Biochemist: The target is a bacterial integron gene cassette protein: MKIISVIPLEGYKIRVRFEDGIEGVADLSSLVGRGVFARFADAAYFNQAFINPETDTVTWPGNLDICPDSLYEEITGKKIFGVSADKRRTA

The starting minibinder is: QSRAERIANIFEKELNKGKSKEEKKRIYARAIYLAAKRVGLSEEEIENYEVLRFVSLRTMKMILIELLNKAKSEKLKEEIFKEIMSLINQ

Modelled complex:
């Protein structure tokens, strides 16, 4: 699913809109400080989110990104970003 | 271009032959876990890579290169190279 807009919000959230008209708020706070997402703790960095037209992902400086499919699932389906890695390891 | 970059480029080229995006991400994640283990990361450090399921293939390649650069010998890099290449057609 293609993402068409992103707006960073307070509290490590982003508002995203997809090409099918779905729009919602993804809470990314569970990723803050974890591995490659360590820089999210810097609010100025987090607020620089944009859509990279080369990859069609929500991207932050330094080419860190989140796939639109993950955001779509977070917003429309199961909450996935805060789920324990142990419960997903066998997938 | 470093040995780590060459290995990652070869891996990417083979992976791009007929695999879906989801297949590539799954294989990349397995390659990263394998490389991390081989270079001596703890189970706790490896568990933090669970968030990789949310990132692009470009980010996964960058991480793989960083891990290969942690290998202390060219022999270890070659062993990792063979092991990750074997994952592509499992």
């Amino acid at each position: 699913m293609k993402i068409i807009s992103v707006i960073p919000l307070e509290g490590y959230k982003i508002r995203v809109r997809f090409e099918d008209g779905i729009e919602g708020v993804a809470d990314l706070s569970s990723l803050v400080g974890r591995g490659v997402f360590a820089r999210f703790a810097d609010a100025a960095y987090f607020n620089q989110a944009f859509i990279n037209p080369e990859t069609d992902t929500v991207t932050w400086p330094g080419n860190l990104d989140i796939c639109p499919d993950s955001l779509y699932e977070e917003i429309t389906g199961k909450k996935i970003f805060g789920v324990s890695a142990d419960k997903r390891r066998t997938a | 271009q470093s040995r780590a970059e060459r290995i990652a480029n070869i891996f990417e080229k083979e992976l791009n032959k007929g695999k879906s995006k989801e297949e590539k991400k799954r294989i990349y994640a397995r390659a990263i876990y394998l490389a991390a283990k081989r270079v001596g990361l703890s189970e706790e450090e490896i568990e933090n890579y669970e968030v990789l399921r949310f990132v692009s293939l470009r980010t996964m390649k960058m991480i793989l290169i960083e891990l290969l650069n942690k290998a202390k010998s060219e022999k270890l890099k070659e062993e990792i190279f063979k092991e990750i290449m074997s994952l592509i057609n499992q």

Structural biologist: Every structure and outcome here is a computed prediction, not a measurement.

Biochemist: Which way does binding move with aspartate in place of Val51 and asparagine in place of Phe54 in the binder?

Structural biologist: Downward, by prediction. In the parent, our best design so far, these loop residues cover the target's Leu31, Arg34, Phe37, Ile80 and Phe81. The variant finds no reliable pose, probably because polar groups suit this largely greasy surface poorly.

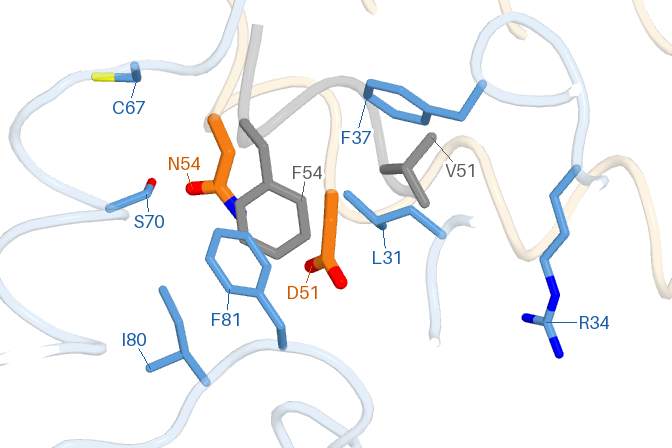
Aspartate 51 and asparagine 54 with target Leu31, Phe37 and Phe81, showing old side chains in gray, new in orange and target residues in blue. The close-ups each come from a single predicted structure, whose polar contacts are dashed; the text goes by what most predictions agree on, which may be fewer bonds.

Biochemist: Imagine glutamine in place of Glu22, tyrosine in place of Glu50 and methionine in place of Arg58. How does affinity compare?

Structural biologist: Predicted affinity is comparable, so the parent stays. Tyr50 gains packing against target Arg34, Ser84 and Ala85, but Met58 gives up a salt bridge to target Glu54, and Val51 leaves target Arg34. These may cancel. Position 22 makes no lasting contact.

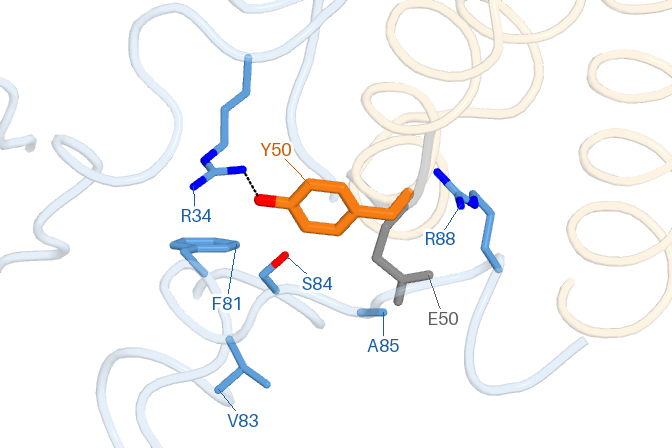
Tyrosine 50 with target Arg34, Ser84 and Ala85.

Biochemist: What do you expect from lysine in place of Phe54 and serine in place of Thr59?

Structural biologist: Weaker predicted binding, with no dependable pose. Phe54's hydrophobic packing and Thr59's hydrogen bond to the backbone of target Asn63 are both at stake. Serine keeps a hydroxyl, so I suspect the charged lysine more.

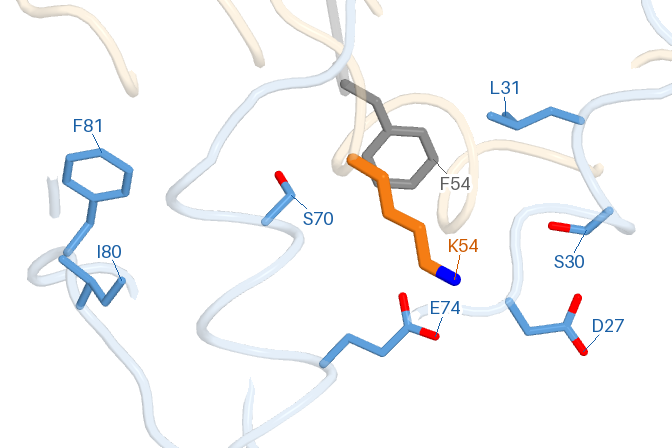
Lysine 54 with target Leu31, Ile80 and Phe81.

Biochemist: Do phenylalanine in place of Val51 and tyrosine in place of Arg58 raise, lower or preserve binding?

Structural biologist: They raise predicted binding greatly, making this the new parent. Phe51 keeps valine's contacts and also reaches target Leu31. Tyr58, on helix 4, trades the salt bridge for packing on target Asn63. The binder's Asn48 and Glu50 gain backbone hydrogen bonds with target Val36. The rings may seat the loop better, though neither is tested alone.

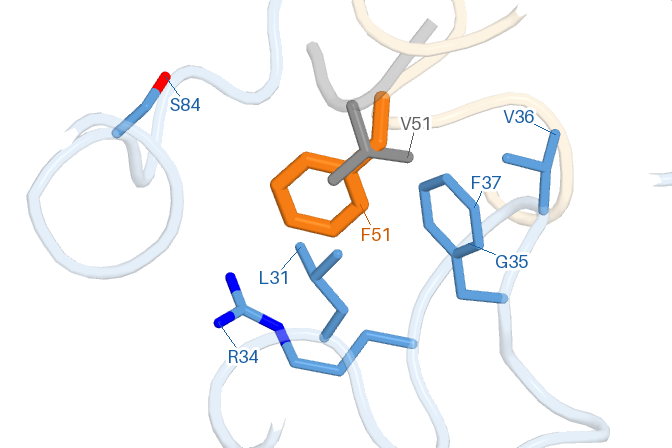
Phenylalanine 51 with target Leu31, Arg34 and Phe37.

Biochemist: With tyrosine in place of Lys21 and methionine in place of Val55, is affinity gained or lost?

Structural biologist: The model has it losing a great deal. Tyr21, on helix 2, cannot keep lysine's salt bridge to target Asp69. Met55 moves from target Phe37 to Val36, the pose shifts, and the new backbone hydrogen bonds disappear.

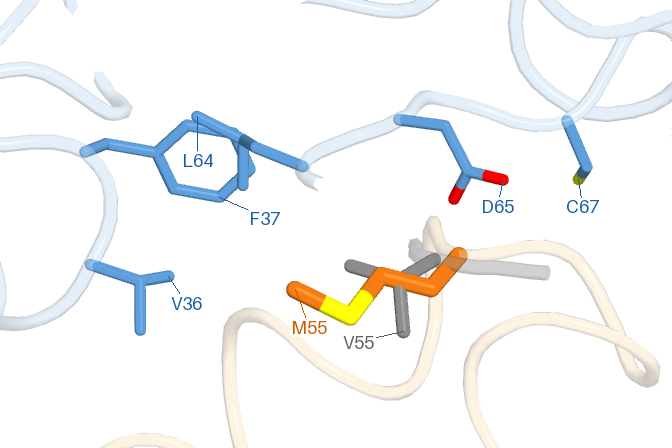
Methionine 55 with target Val36 and Phe37.

Biochemist: Where does binding go with those same changes plus tyrosine in place of Met62?

Structural biologist: Far below the parent, in the prediction. Tyr62 rests against target Asn63, which methionine only grazes, but the Lys21 salt bridge and Glu50's backbone bond are again missing.

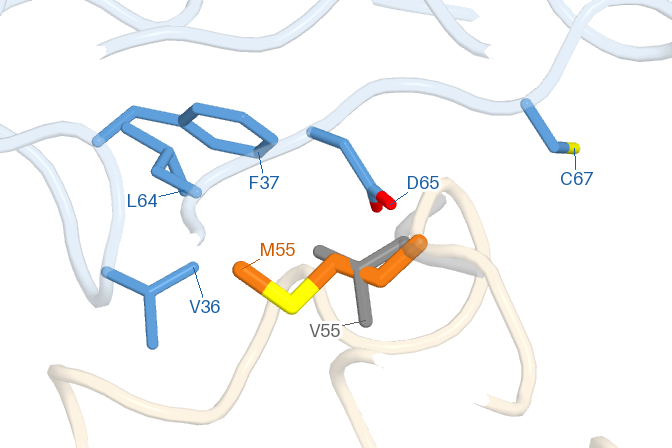
Methionine 55 with target Val36, Phe37 and Leu64.

Biochemist: Suppose we make only methionine in place of Val55 and tyrosine in place of Met62.

Structural biologist: Computed affinity is much lower. Lys21 loses its salt bridge even though unchanged, Glu50 loses its backbone bond, and Phe54 leaves target Leu31. Methionine 55 is common to these three variants, suggesting that its longer side chain unsettles the loop.

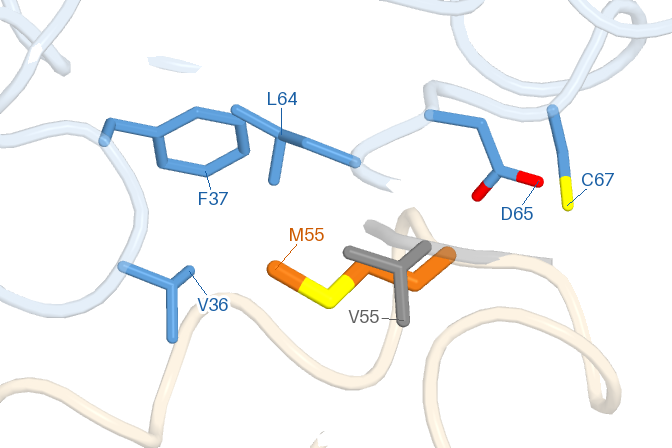
Methionine 55 with target Val36, Phe37 and Asp65.

Biochemist: What is the effect of arginine in place of Lys24, leucine in place of Lys70 and leucine in place of Ile84?

Structural biologist: Essentially none is expected, and the parent stays. These helical positions have no persistent target contact before or after.

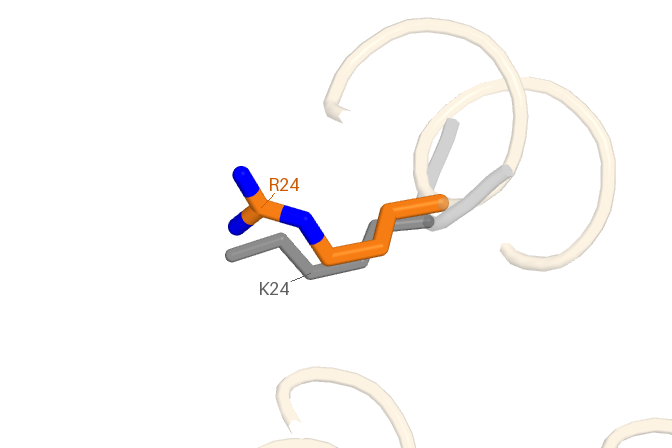
Arginine 24, with no target residue close enough to draw.

Biochemist: How does binding respond to glutamate in place of Arg53, alanine in place of Thr59 and tyrosine in place of Met62?

Structural biologist: Predicted binding rises, and this becomes the parent. Arg53 only brushes the target, whereas Glu53 forms a hydrogen bond to target Ser84 and a salt bridge to target Arg88. Ala59 gives up hydrogen bonds to target Asn63 and Asp65, while Tyr62 packs against that asparagine. The charge reversal plausibly helps, but the changes share the credit.

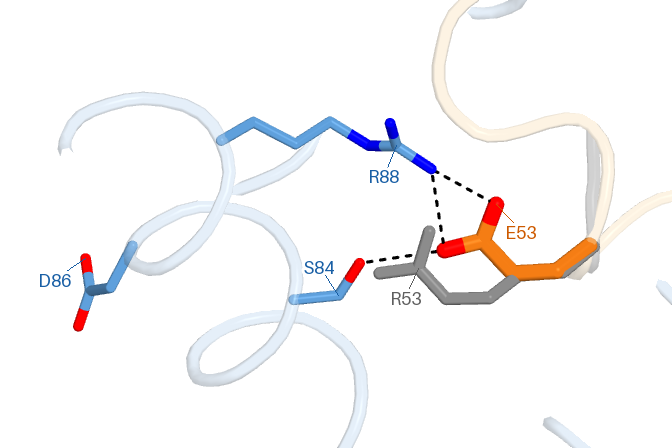
Glutamate 53 with target Ser84 and Arg88.

Biochemist: Does a variant with leucine in place of Phe51, aspartate in place of Glu53 and arginine in place of Tyr58 gain or lose affinity?

Structural biologist: It loses predicted affinity. Leu51 no longer reaches target Leu31, Ser84 or Ala85, and Asp53 seems too short for glutamate's bonds. Arg58 restores the salt bridge to target Glu54, apparently without compensating.

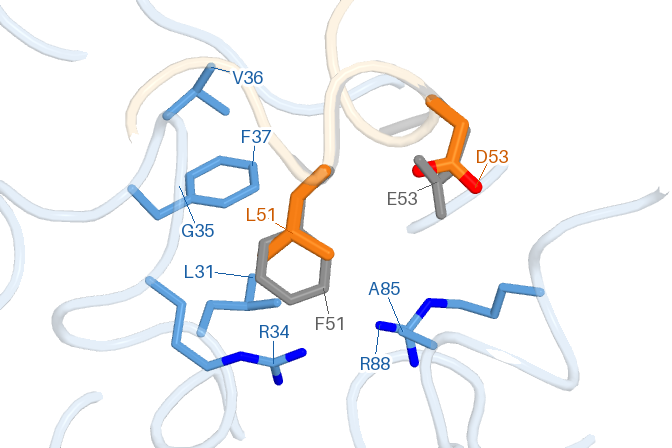
Leucine 51 and aspartate 53 with target Leu31, Phe37 and Arg88.

Biochemist: Which direction for leucine in place of Phe51, methionine in place of Glu53 and lysine in place of Phe54?

Structural biologist: Sharply downward, by prediction. Leu51 again covers less, and uncharged Met53 has no steady partner. Lys54 keeps the backbone bond with target Cys67 but loses target Ile80, Phe81 and Ser84.

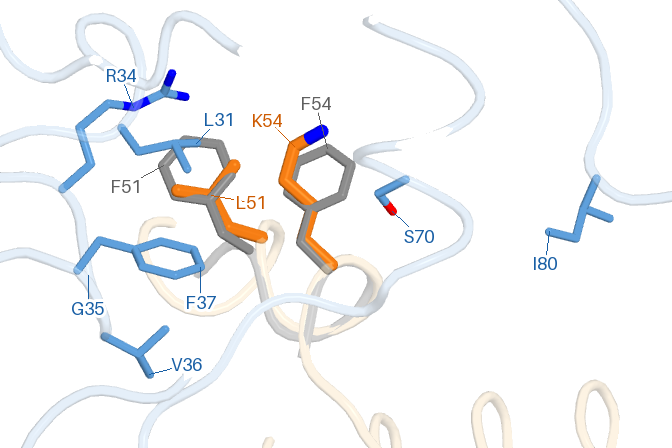
Leucine 51 and lysine 54 with target Leu31, Phe37 and Ile80.

Biochemist: Picture tyrosine in place of Lys21 and leucine in place of Tyr49. How does that compare?

Structural biologist: Modelled affinity is much lower. The salt bridge to target Asp69 goes, this time with Val55 intact, which suggests Lys21 matters in itself. Position 49 only skims the target either way, so contacts say little about its part.

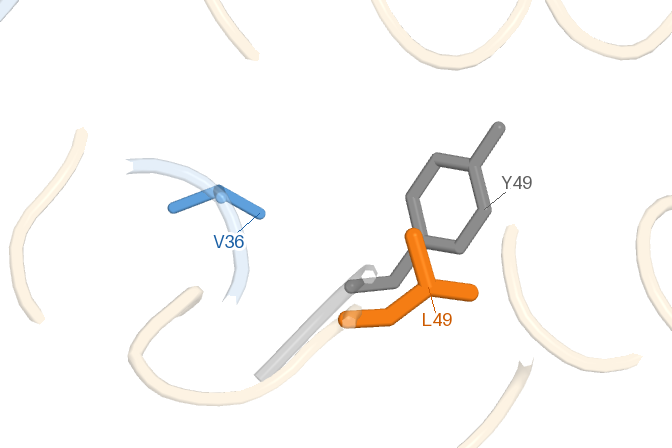
Leucine 49 with target Val36.

Biochemist: In brief, what do lysine in place of Glu50 and methionine in place of Phe54 do?

Structural biologist: They are expected to diminish binding greatly. Lys50 keeps its backbone bond but leaves target Arg88, perhaps through charge repulsion. Met54, though hydrophobic, misses target Ile80, Phe81 and Ser84, so the ring's shape may matter. The binder's Phe51 and Glu53 also lose target Ser84.

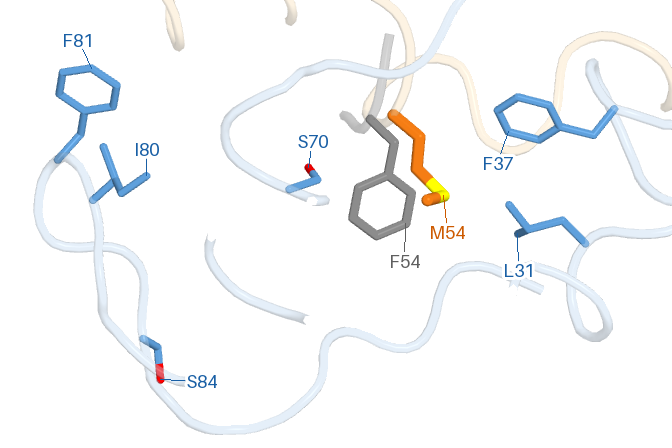
Methionine 54 with target Leu31, Ile80 and Phe81.

Biochemist: Is binding raised, lowered or preserved by alanine in place of Leu52 and aspartate in place of Ser56?

Structural biologist: Lowered, the model says. Ala52 hardly reaches target Val36, which leucine packs against. Asp56 keeps the backbone bond to target Asp65, but replaces serine's side-chain hydrogen bond with a probably repulsive pairing of negative charges.

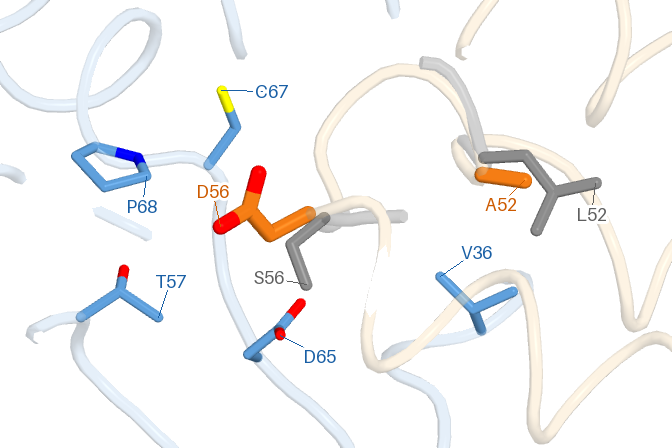
Alanine 52 and aspartate 56 with target Val36 and Asp65.

Biochemist: Is affinity gained or lost with arginine in place of Lys25, glutamate in place of Phe51 and phenylalanine in place of Val55?

Structural biologist: The predicted loss is large, and no credible pose emerges. Lys25 only grazes target Cys67, so the likelier causes are a charge in Phe51's hydrophobic site and extra bulk where Val55 meets target Phe37.

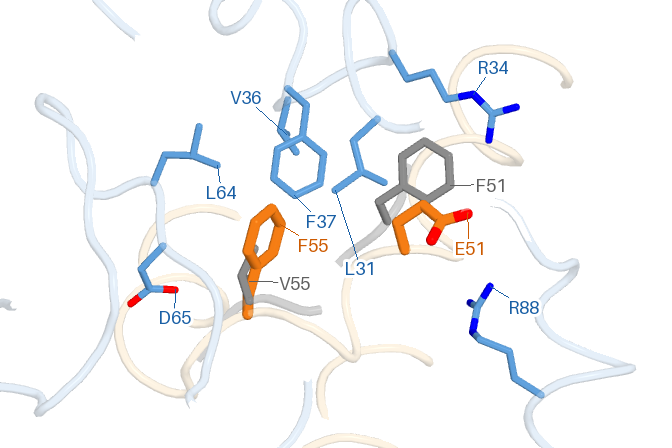
Glutamate 51 and phenylalanine 55 with target Leu31, Val36 and Phe37.

Biochemist: Which way does binding move with lysine in place of Glu47 and leucine in place of Lys70?

Structural biologist: Upward in the prediction, so both carry forward. The contacts don't explain it: position 47, on helix 3, only brushes target Gly35 before and after, position 70 has no steady contact, and Tyr58 loses some packing on target Glu54.

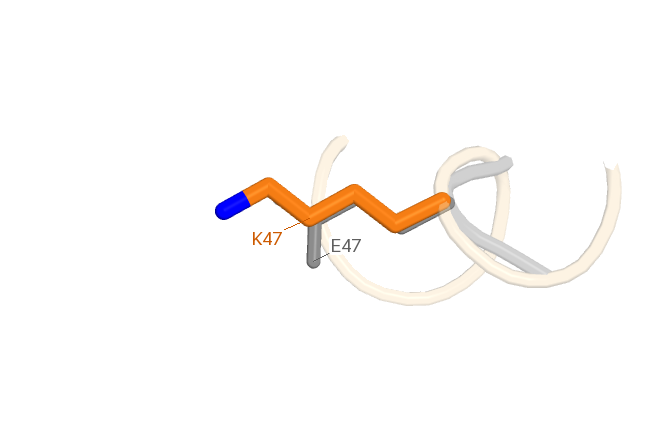
Lysine 47, with no target residue near enough to show.

Biochemist: Which design is best overall?

Structural biologist: That last variant, with a confidently modelled interface and far better predicted binding than the start: QSRAERIANIFEKELNKGKSKEEKKRIYARAIYLAAKRVGLSEEEIKNYEFLEFVSLYAMKYILIELLNLAKSEKLKEEIFKEIMSLINQ

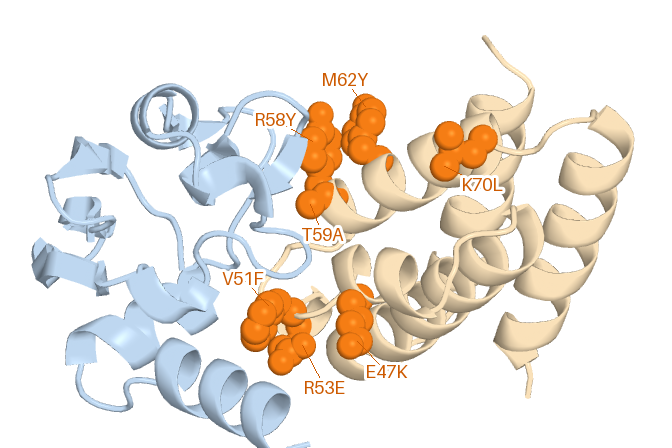
The final complex, with the target pale blue, the binder pale orange and side chains that differ from the start as orange spheres.

Biochemist: What does this target want from a binder?

Structural biologist: Since changes always come in groups, individual preferences are inferences. The predictions favor phenylalanines at binder positions 51 and 54 over the target's Leu31 and Phe37, with Phe54 extending to target Ile80 and Phe81. Beside them, they favor leucine at 52, compact valine at 55, and backbone bonds to target Val36 and Cys67.

Around that core, they favor glutamates at 50 and 53 facing target Arg88, lysine at 21 for target Asp69, serine at 56 for target Asp65, and tyrosines at 58 and 62 against target Asn63. They disfavor polar or smaller side chains at 51 and 54, extra bulk at 55, and like charges beside the target's Asp65 or Arg88.